The target is tail tubular protein A from Kiloniella.

Target sequence: MSSKVEICRDALQILGDKSIVSLEDSSKEARQCKIAYPRAVETVLRAYPWSCAIRRVKLAVSAEASAFGEWKRYRRPVDDIQVLPITTTGEANGLPVTYQLEGRYILCHQDAPLYYRYISSEVEPSDMPPDLRRVVAAQLAVRLAEVLTGSQTKLNMALGLYRNDLALAKASDMMEDGVSNIVPSSWVEARN

Starting nanobody, numbered sequentially rather than by an antibody scheme: QVQLVETGGGLVQPGGSLRLSCTASGFTISFLAMNWVRQAPGKGLEWLSGISNLEGRTYYADSVKGRFTISRDNAKNTLYLQMNSLQPDDTAVYFCARRATDSRGNVKYYWGQGTQVTVSS

In silico complex, binder last:
């Protein structure tokens, strides 16, 4: 909670606008942060496979596409905002699985369980490294610039900051990316 | 400390409606994807609906789309499932569920004790 408010305060500071104490304040700034924050987070999380956002799950077959033989359908988890490359083992360097995306479904010939990796929307600010939180604040500033300032100059400044901070955060995340001991877990996907 | 309590189940005639509630304690549901699942007698768990932590996105299994509506009240930390046009096939124990992840990205699930819904003709 407080880290979300801190990101919002940082975004407002980037724009030189009035700050907030809580997202429940009755101010325009608090209201606009509340609206824009989840969209800013999604934009940033979709931009790169951040280590803190990667999730691993075994998927059960959801429905069978019988018209085309061995096509299998797998339902993407609710928090899934981006599919990562699929392999037979779930390891990034495993053998690739050819697939198609149709809405919330993954279609492929791979038998269940499908070892699936994705970018999750469920990333608490406290689980983000500081440089990633800075990227989110910059993206939030981009989204707030027009409604709160109406200034093309502030929008362009926020865009520049966002691009720079994103590049630095990616570099830092790559340096922290090491061997992962991920043990996939699943819940009931057999019945989707 | 994490707890989910489902309520609102009961006996209803075919075509009837029920609203299930799931009150969370020990965490704030507005930050998490939340789900409804059910287990009919002698069957496995069936995913029904989900609501993302991203503003207002909702998802439904084909079997319930158009009849069930998921929603939440962040102020009450409560998840809802409005079930309309209930049929005998909807008889099951209904659970709300959240996902939790460890620092390595492994997913674990929490759910409550469930609430029984019985649709009898």
């Amino acid at each position: 909670m407080s880290s979300k408010v801190e990101i919002c305060r940082d975004a407002l500071q980037i724009l030189g606008d009035k700050s907030i104490v809580s997202l429940e304040d009755s101010s325009k700034e608090a209201r606009q942060c509340k609206i824009a924050y989840p969209r800013a987070v999604e934009t940033v999380l979709r931009a790169y496979p951040w280590s803190c956002a990667i999730r691993r799950v075994k998927l059960a077959v959801s429905a069978e596409a019988s018209a085309f033989g061995e096509w299998k359908r797998y339902r993407r988890p609710v928090d899934d905002i981006q599919v990562l490359p699929i392999t037979t083992t779930g390891e990034a360097n495993g053998l690739p699985v050819t697939y198609q995306l149709e809405g919330r479904y993954i279609l492929c010939h791979q038998d269940a369980p499908l070892y699936y990796r994705y970018i999750s929307s469920e990333v608490e600010p406290s689980d983000m490294p500081p440089d990633l939180r800075r990227v989110v604040a910059a993206q939030l500033a981009v989204r707030l610039a027009e409604v709160l300032t109406g200034s093309q100059t502030k929008l362009n400044m926020a865009l520049g900051l966002y691009r720079n901070d994103l590049a630095l955060a990616k570099a830092s995340d790559m340096m922290e990316d090491g061997v992962s001991n991920i043990v996939p877990s699943s819940w009931v996907e057999a019945r989707n | 400390q994490v707890q989910l309590v489902e309520t609102g189940g009961g006996l209803v005639q075919p075509g009837g409606s029920l609203r299930l509630s799931c009150t969370a304690s020990g965490f704030t549901i507005s930050f998490l994807a939340m789900n409804w699942v059910r287990q009919a007698p002698g069957k496995g768990l069936e995913w029904l609906s989900g609501i993302s932590n991203l503003e207002g996105r909702t998802y439904y299994a084909d079997s319930v789309k158009g009849r069930f509506t998921i929603s939440r009240d962040n102020a009450k930390n409560t998840l809802y499932l409005q079930m309309n046009s209930l049929q005998p096939d909807d008889t099951a124990v209904y659970f709300c569920a959240r996902r939790a992840t460890d620092s390595r990205g492994n997913v674990k699930y929490y759910w409550g004790q469930g609430t029984q819904v019985t649709v009898s003709s």

All structures and binding effects here, however plausible, are computed predictions, not measurements.

Problem: Should the binder substitution serine 52 to valine go into affinity maturation?

Solution: No; it is predicted to undermine binding severely. Ser52, in CDR2, only grazes target Val78. The valine design has no reliable modelled pose, so its contacts cannot explain the loss. Serine stays.

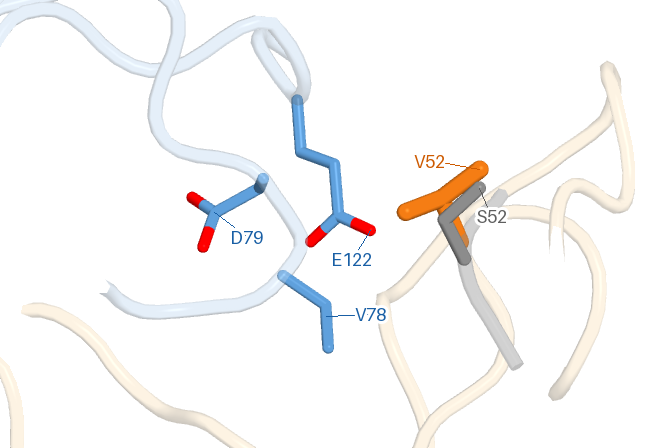
Serine 52 to valine near target Val78, Asp79 and Glu122, with the old side chain gray, the new one orange and target residues blue. Only one of the repeated predictions is pictured each time, with dashes for its possible hydrogen bonds; the text goes by what most predictions agree on, which may be fewer bonds.

Problem: Hypothetically, would phenylalanine 31 to serine make this binder worse or better?

Solution: Better, by prediction. In CDR1, Phe31 brushes target Lys4, Glu122 and Glu124, and serine still brushes both glutamates. A small polar group probably suits this charged patch better than a poorly packed aromatic ring. Ser31 is carried forward.

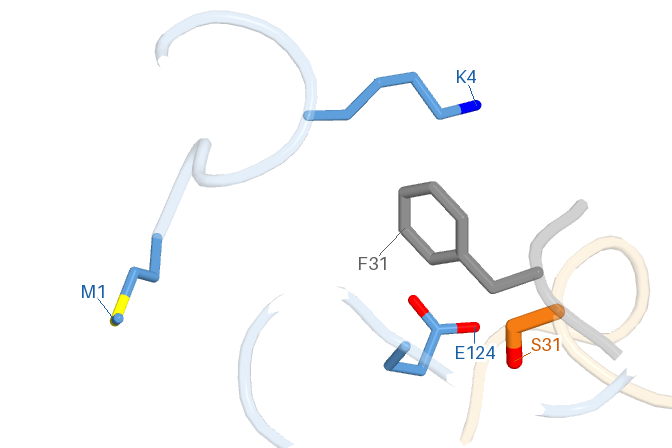
Phenylalanine 31 to serine, with target Met1, Lys4 and Glu124.

Problem: Is the glutamate 55 to glycine variant a stronger or weaker binder than the best design so far?

Solution: Much weaker, as modelled. Glu55, in CDR2, rests against target Pro38 and forms a salt bridge with Arg39, although it lies near the like-charged Glu42. Glycine yields no dependable pose, perhaps because this spot needs a side chain to pack. The substitution is dropped.

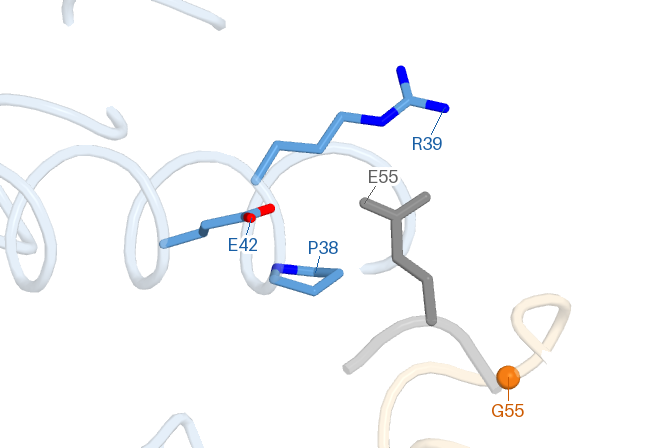
Glutamate 55 to glycine, laid onto the earlier design's pose, with target Pro38, Arg39 and Glu42.

Problem: Does glutamate 55 to methionine leave binding unchanged?

Solution: No, predicted binding rises sharply. Methionine gives up the salt bridge but lies against both target Pro38 and Arg39. The binder shifts, its Leu54 gaining contact with target Val41 and its Trp47 losing contact with target Val78. Given the glycine result, the likely benefit is keeping a packed side chain while removing negative charge near target Glu42. Met55 is carried forward.

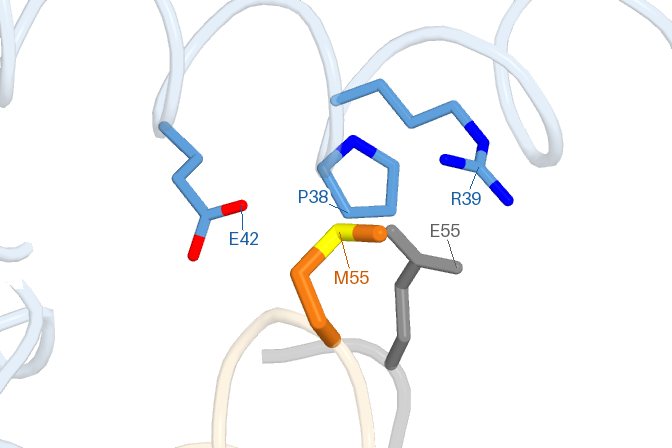
Glutamate 55 to methionine, with target Pro38, Arg39 and Glu42.

Problem: With Ser31 and Met55 in place, what is the best estimate for serine 52 to valine: does it strengthen, weaken or preserve binding?

Solution: It weakens binding greatly, by this estimate. Valine presses against target Val78, but the pose moves: binder Ala33 loses its packing with Val78, as does binder Asn53 with target Ser121. The branched side chain seems to dislodge its neighbours. Serine stays.

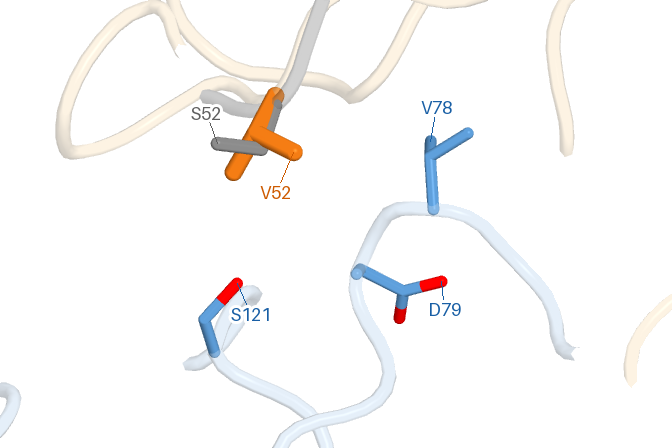
Serine 52 to valine, with target Val78, Asp79 and Ser121.

Problem: Should serine 52 to phenylalanine go into affinity maturation?

Solution: No; binding is expected to suffer badly. Serine lightly touches target Val78, whereas phenylalanine gives no trustworthy pose to inspect. Together with valine, this suggests little room for a larger hydrophobic group. Serine is retained.

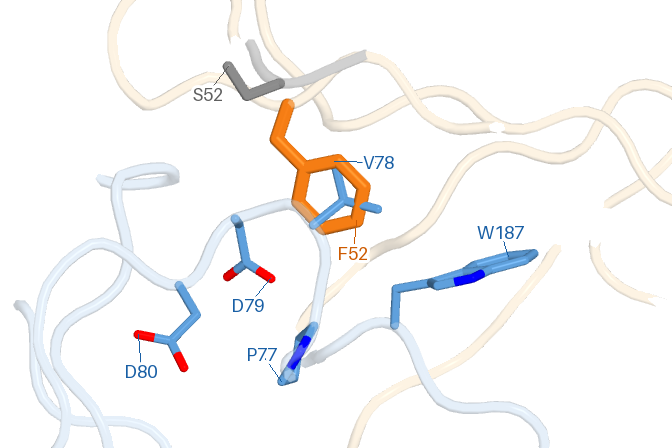
Serine 52 to phenylalanine, laid onto the earlier design's pose, with target Pro77, Val78, Asp79, Asp80 and Trp187.

Problem: Would arginine 99 to threonine make the binder worse or better?

Solution: Better, in the model. Arg99, in CDR3, forms salt bridges with target Asp79 and Glu122. Threonine makes a hydrogen bond to Glu122 instead, and the pose adjusts. The contacts alone do not explain the gain; possibly fitting arginine here and stripping away its water costs more than the bridges repay. Thr99 is carried forward.

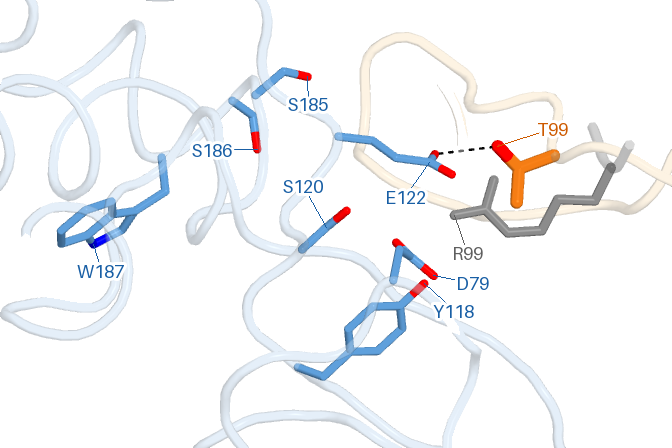
Arginine 99 to threonine, with target residues including Asp79, Tyr118 and Glu122.

Problem: Is the asparagine 106 to aspartate variant stronger or weaker than the best design so far?

Solution: Neither; it is predicted to be about on par. In CDR3, a glancing contact with target Arg56 becomes a salt bridge. Competition from water may offset the attraction. Asparagine stays.

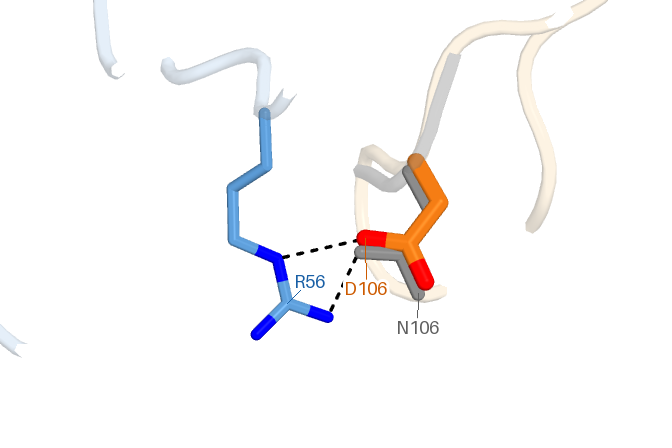
Asparagine 106 to aspartate, with target Arg56.

Problem: Does threonine 28 to aspartate leave binding unchanged?

Solution: Yes, computed binding is essentially unchanged. Neither residue at this CDR1 position keeps steady contact with the target, so the added charge presumably has little to act on. Threonine stays.

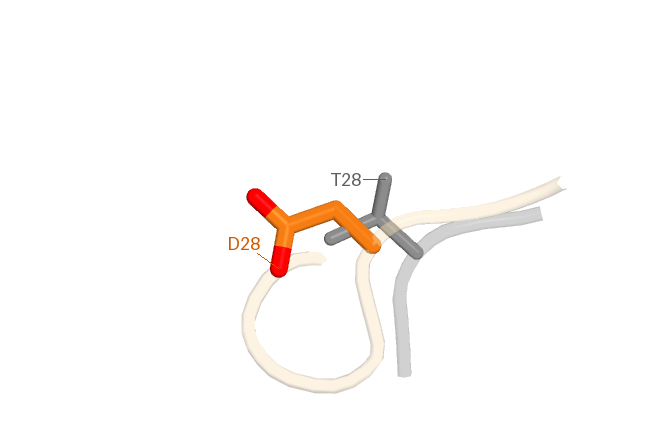
Threonine 28 to aspartate, with no target residue near enough to draw.

Problem: Is asparagine 35 to isoleucine expected to strengthen, weaken or preserve binding?

Solution: It is expected to weaken binding greatly. Asn35, in CDR1, skims target Val78, and isoleucine packs against it. Binder Ser31 also gains a hydrogen bond to target Glu124, and binder Thr99 gains packing with target Glu122. These added contacts do not explain the loss, though asparagine might help support the binder's own loops. The substitution is dropped.

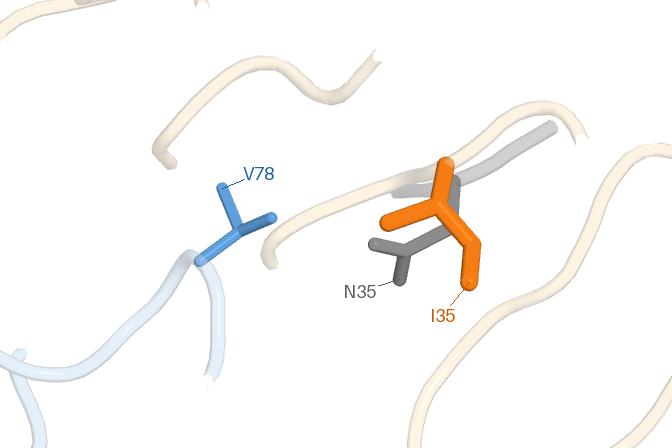
Asparagine 35 to isoleucine, with target Val78.

Problem: Should leucine 54 to alanine go into affinity maturation?

Solution: No; predicted binding falls steeply. Leu54, in CDR2, nestles among Pro38, Val41 and Glu42 of a target helix and Ser121 of a target loop. Alanine reaches only Pro38, and binder Asn53 also loses its packing with Ser121. A methyl group is probably too small to fill this space. Leucine stays.

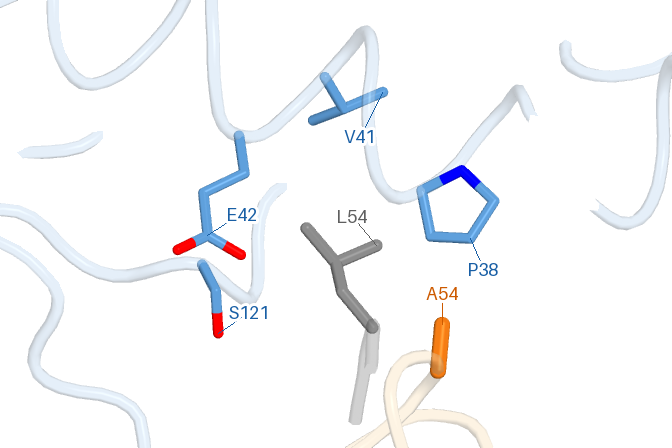
Leucine 54 to alanine, with target Pro38, Val41, Glu42 and Ser121.

Problem: Hypothetically, would leucine 32 to arginine make the binder worse or better?

Solution: Neither, by prediction. Both side chains at this CDR1 position lie against target Glu122, and arginine adds a salt bridge to it. The shared packing may matter more than the charge. Leucine is retained.

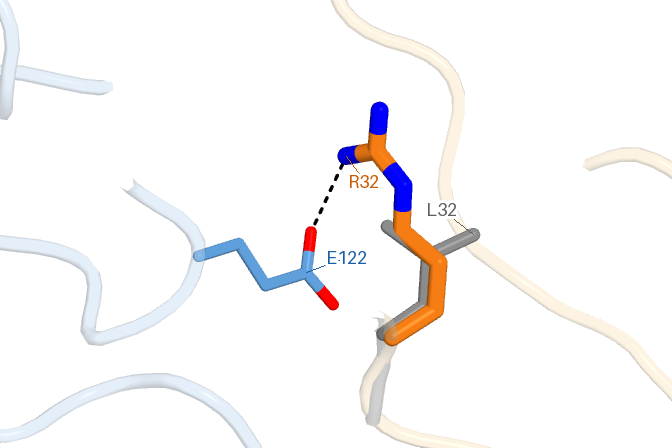
Leucine 32 to arginine, with target Glu122.

Problem: Is the serine 31 to lysine variant stronger or weaker than the best design so far?

Solution: Neither; the two are modelled as roughly equal. Serine and lysine both sit against target Glu124, and lysine forms no salt bridge. This position seems to accept either polar residue, while phenylalanine fares less well. Ser31 stays.

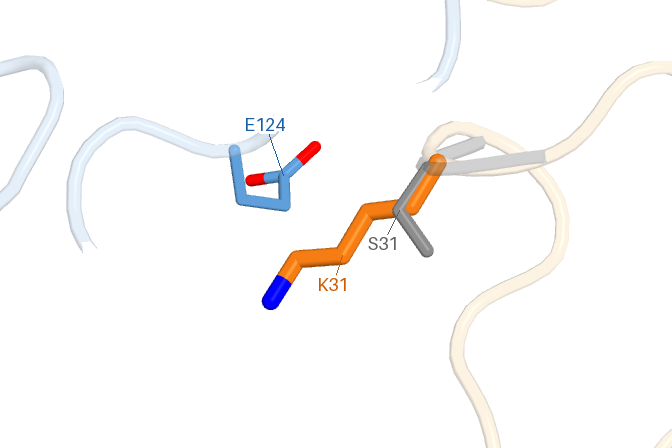
Serine 31 to lysine, with target Glu124.

Problem: Does the binder substitution arginine 104 to asparagine leave binding unchanged?

Solution: Yes, predicted binding is about the same. This CDR3 residue makes a backbone hydrogen bond to target Arg56 in both designs, which probably explains why the side chain matters little. Arginine stays.

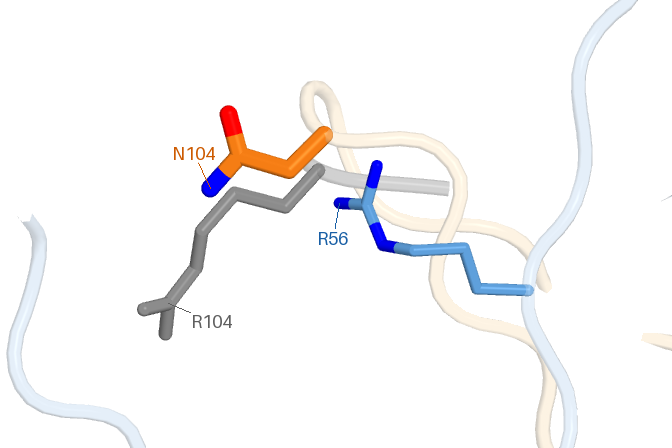
Binder arginine 104 to asparagine, with target Arg56.

Problem: What is the best estimate for leucine 54 to valine: does it strengthen, weaken or preserve binding?

Solution: It weakens binding greatly, by this prediction. Valine keeps leucine's contacts with target Pro38 and Ser121 but loses Val41 and Glu42, and the binder shifts. As with alanine, being hydrophobic is apparently not enough without leucine's reach. Leucine stays.

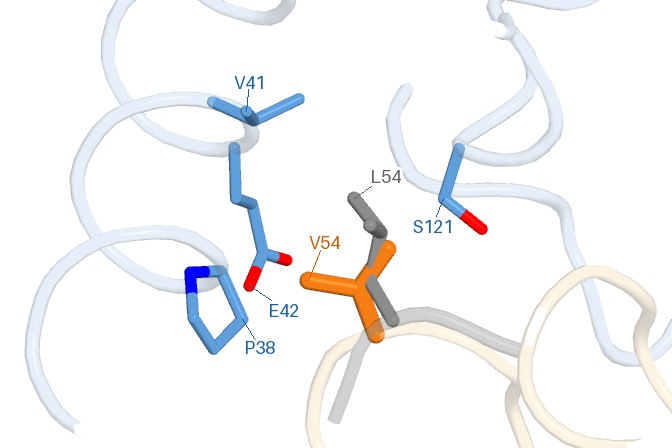
Leucine 54 to valine, with target Pro38, Val41, Glu42 and Ser121.

The best design overall combines phenylalanine 31 to serine, glutamate 55 to methionine and arginine 99 to threonine. It is predicted to bind far better than the start, with a confidently modelled interface.

Final sequence: QVQLVETGGGLVQPGGSLRLSCTASGFTISSLAMNWVRQAPGKGLEWLSGISNLMGRTYYADSVKGRFTISRDNAKNTLYLQMNSLQPDDTAVYFCARTATDSRGNVKYYWGQGTQVTVSS

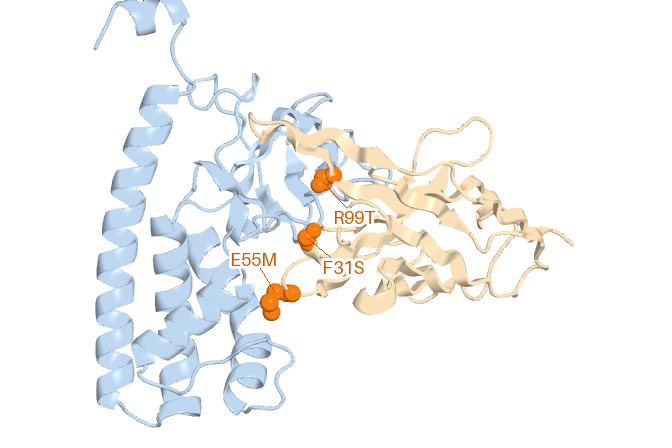
The final complex, with the target pale blue, the binder pale orange and side chains that differ from the start as orange spheres.

The predictions favor long, uncharged CDR2 side chains against the target helix: leucine at 54, reaching Val41 and Glu42, and methionine at 55, lying along Pro38 and Arg39. Beside target Val78, they favor keeping the binder's small, polar Ser52 and Asn35. Facing the target's acidic loop, they favor a polar residue at 31 and threonine over arginine at 99.

Other modelled contacts, untested by substitution, complete the interface. Binder Ala33, Trp47 and Tyr59 surround target Val78 in the final model, binder Asn53 hydrogen-bonds to target Ser121, and binder Arg57 pairs with target Glu42. The backbone of binder Gly105 and Val107 bonds to a target strand at Arg56.

The predictions disfavor larger hydrophobic residues at binder position 52, isoleucine at 35, shorter side chains at 54 and glycine at 55. They show no clear reward for adding charge at 28, 31, 32 or 106, even where a new salt bridge forms.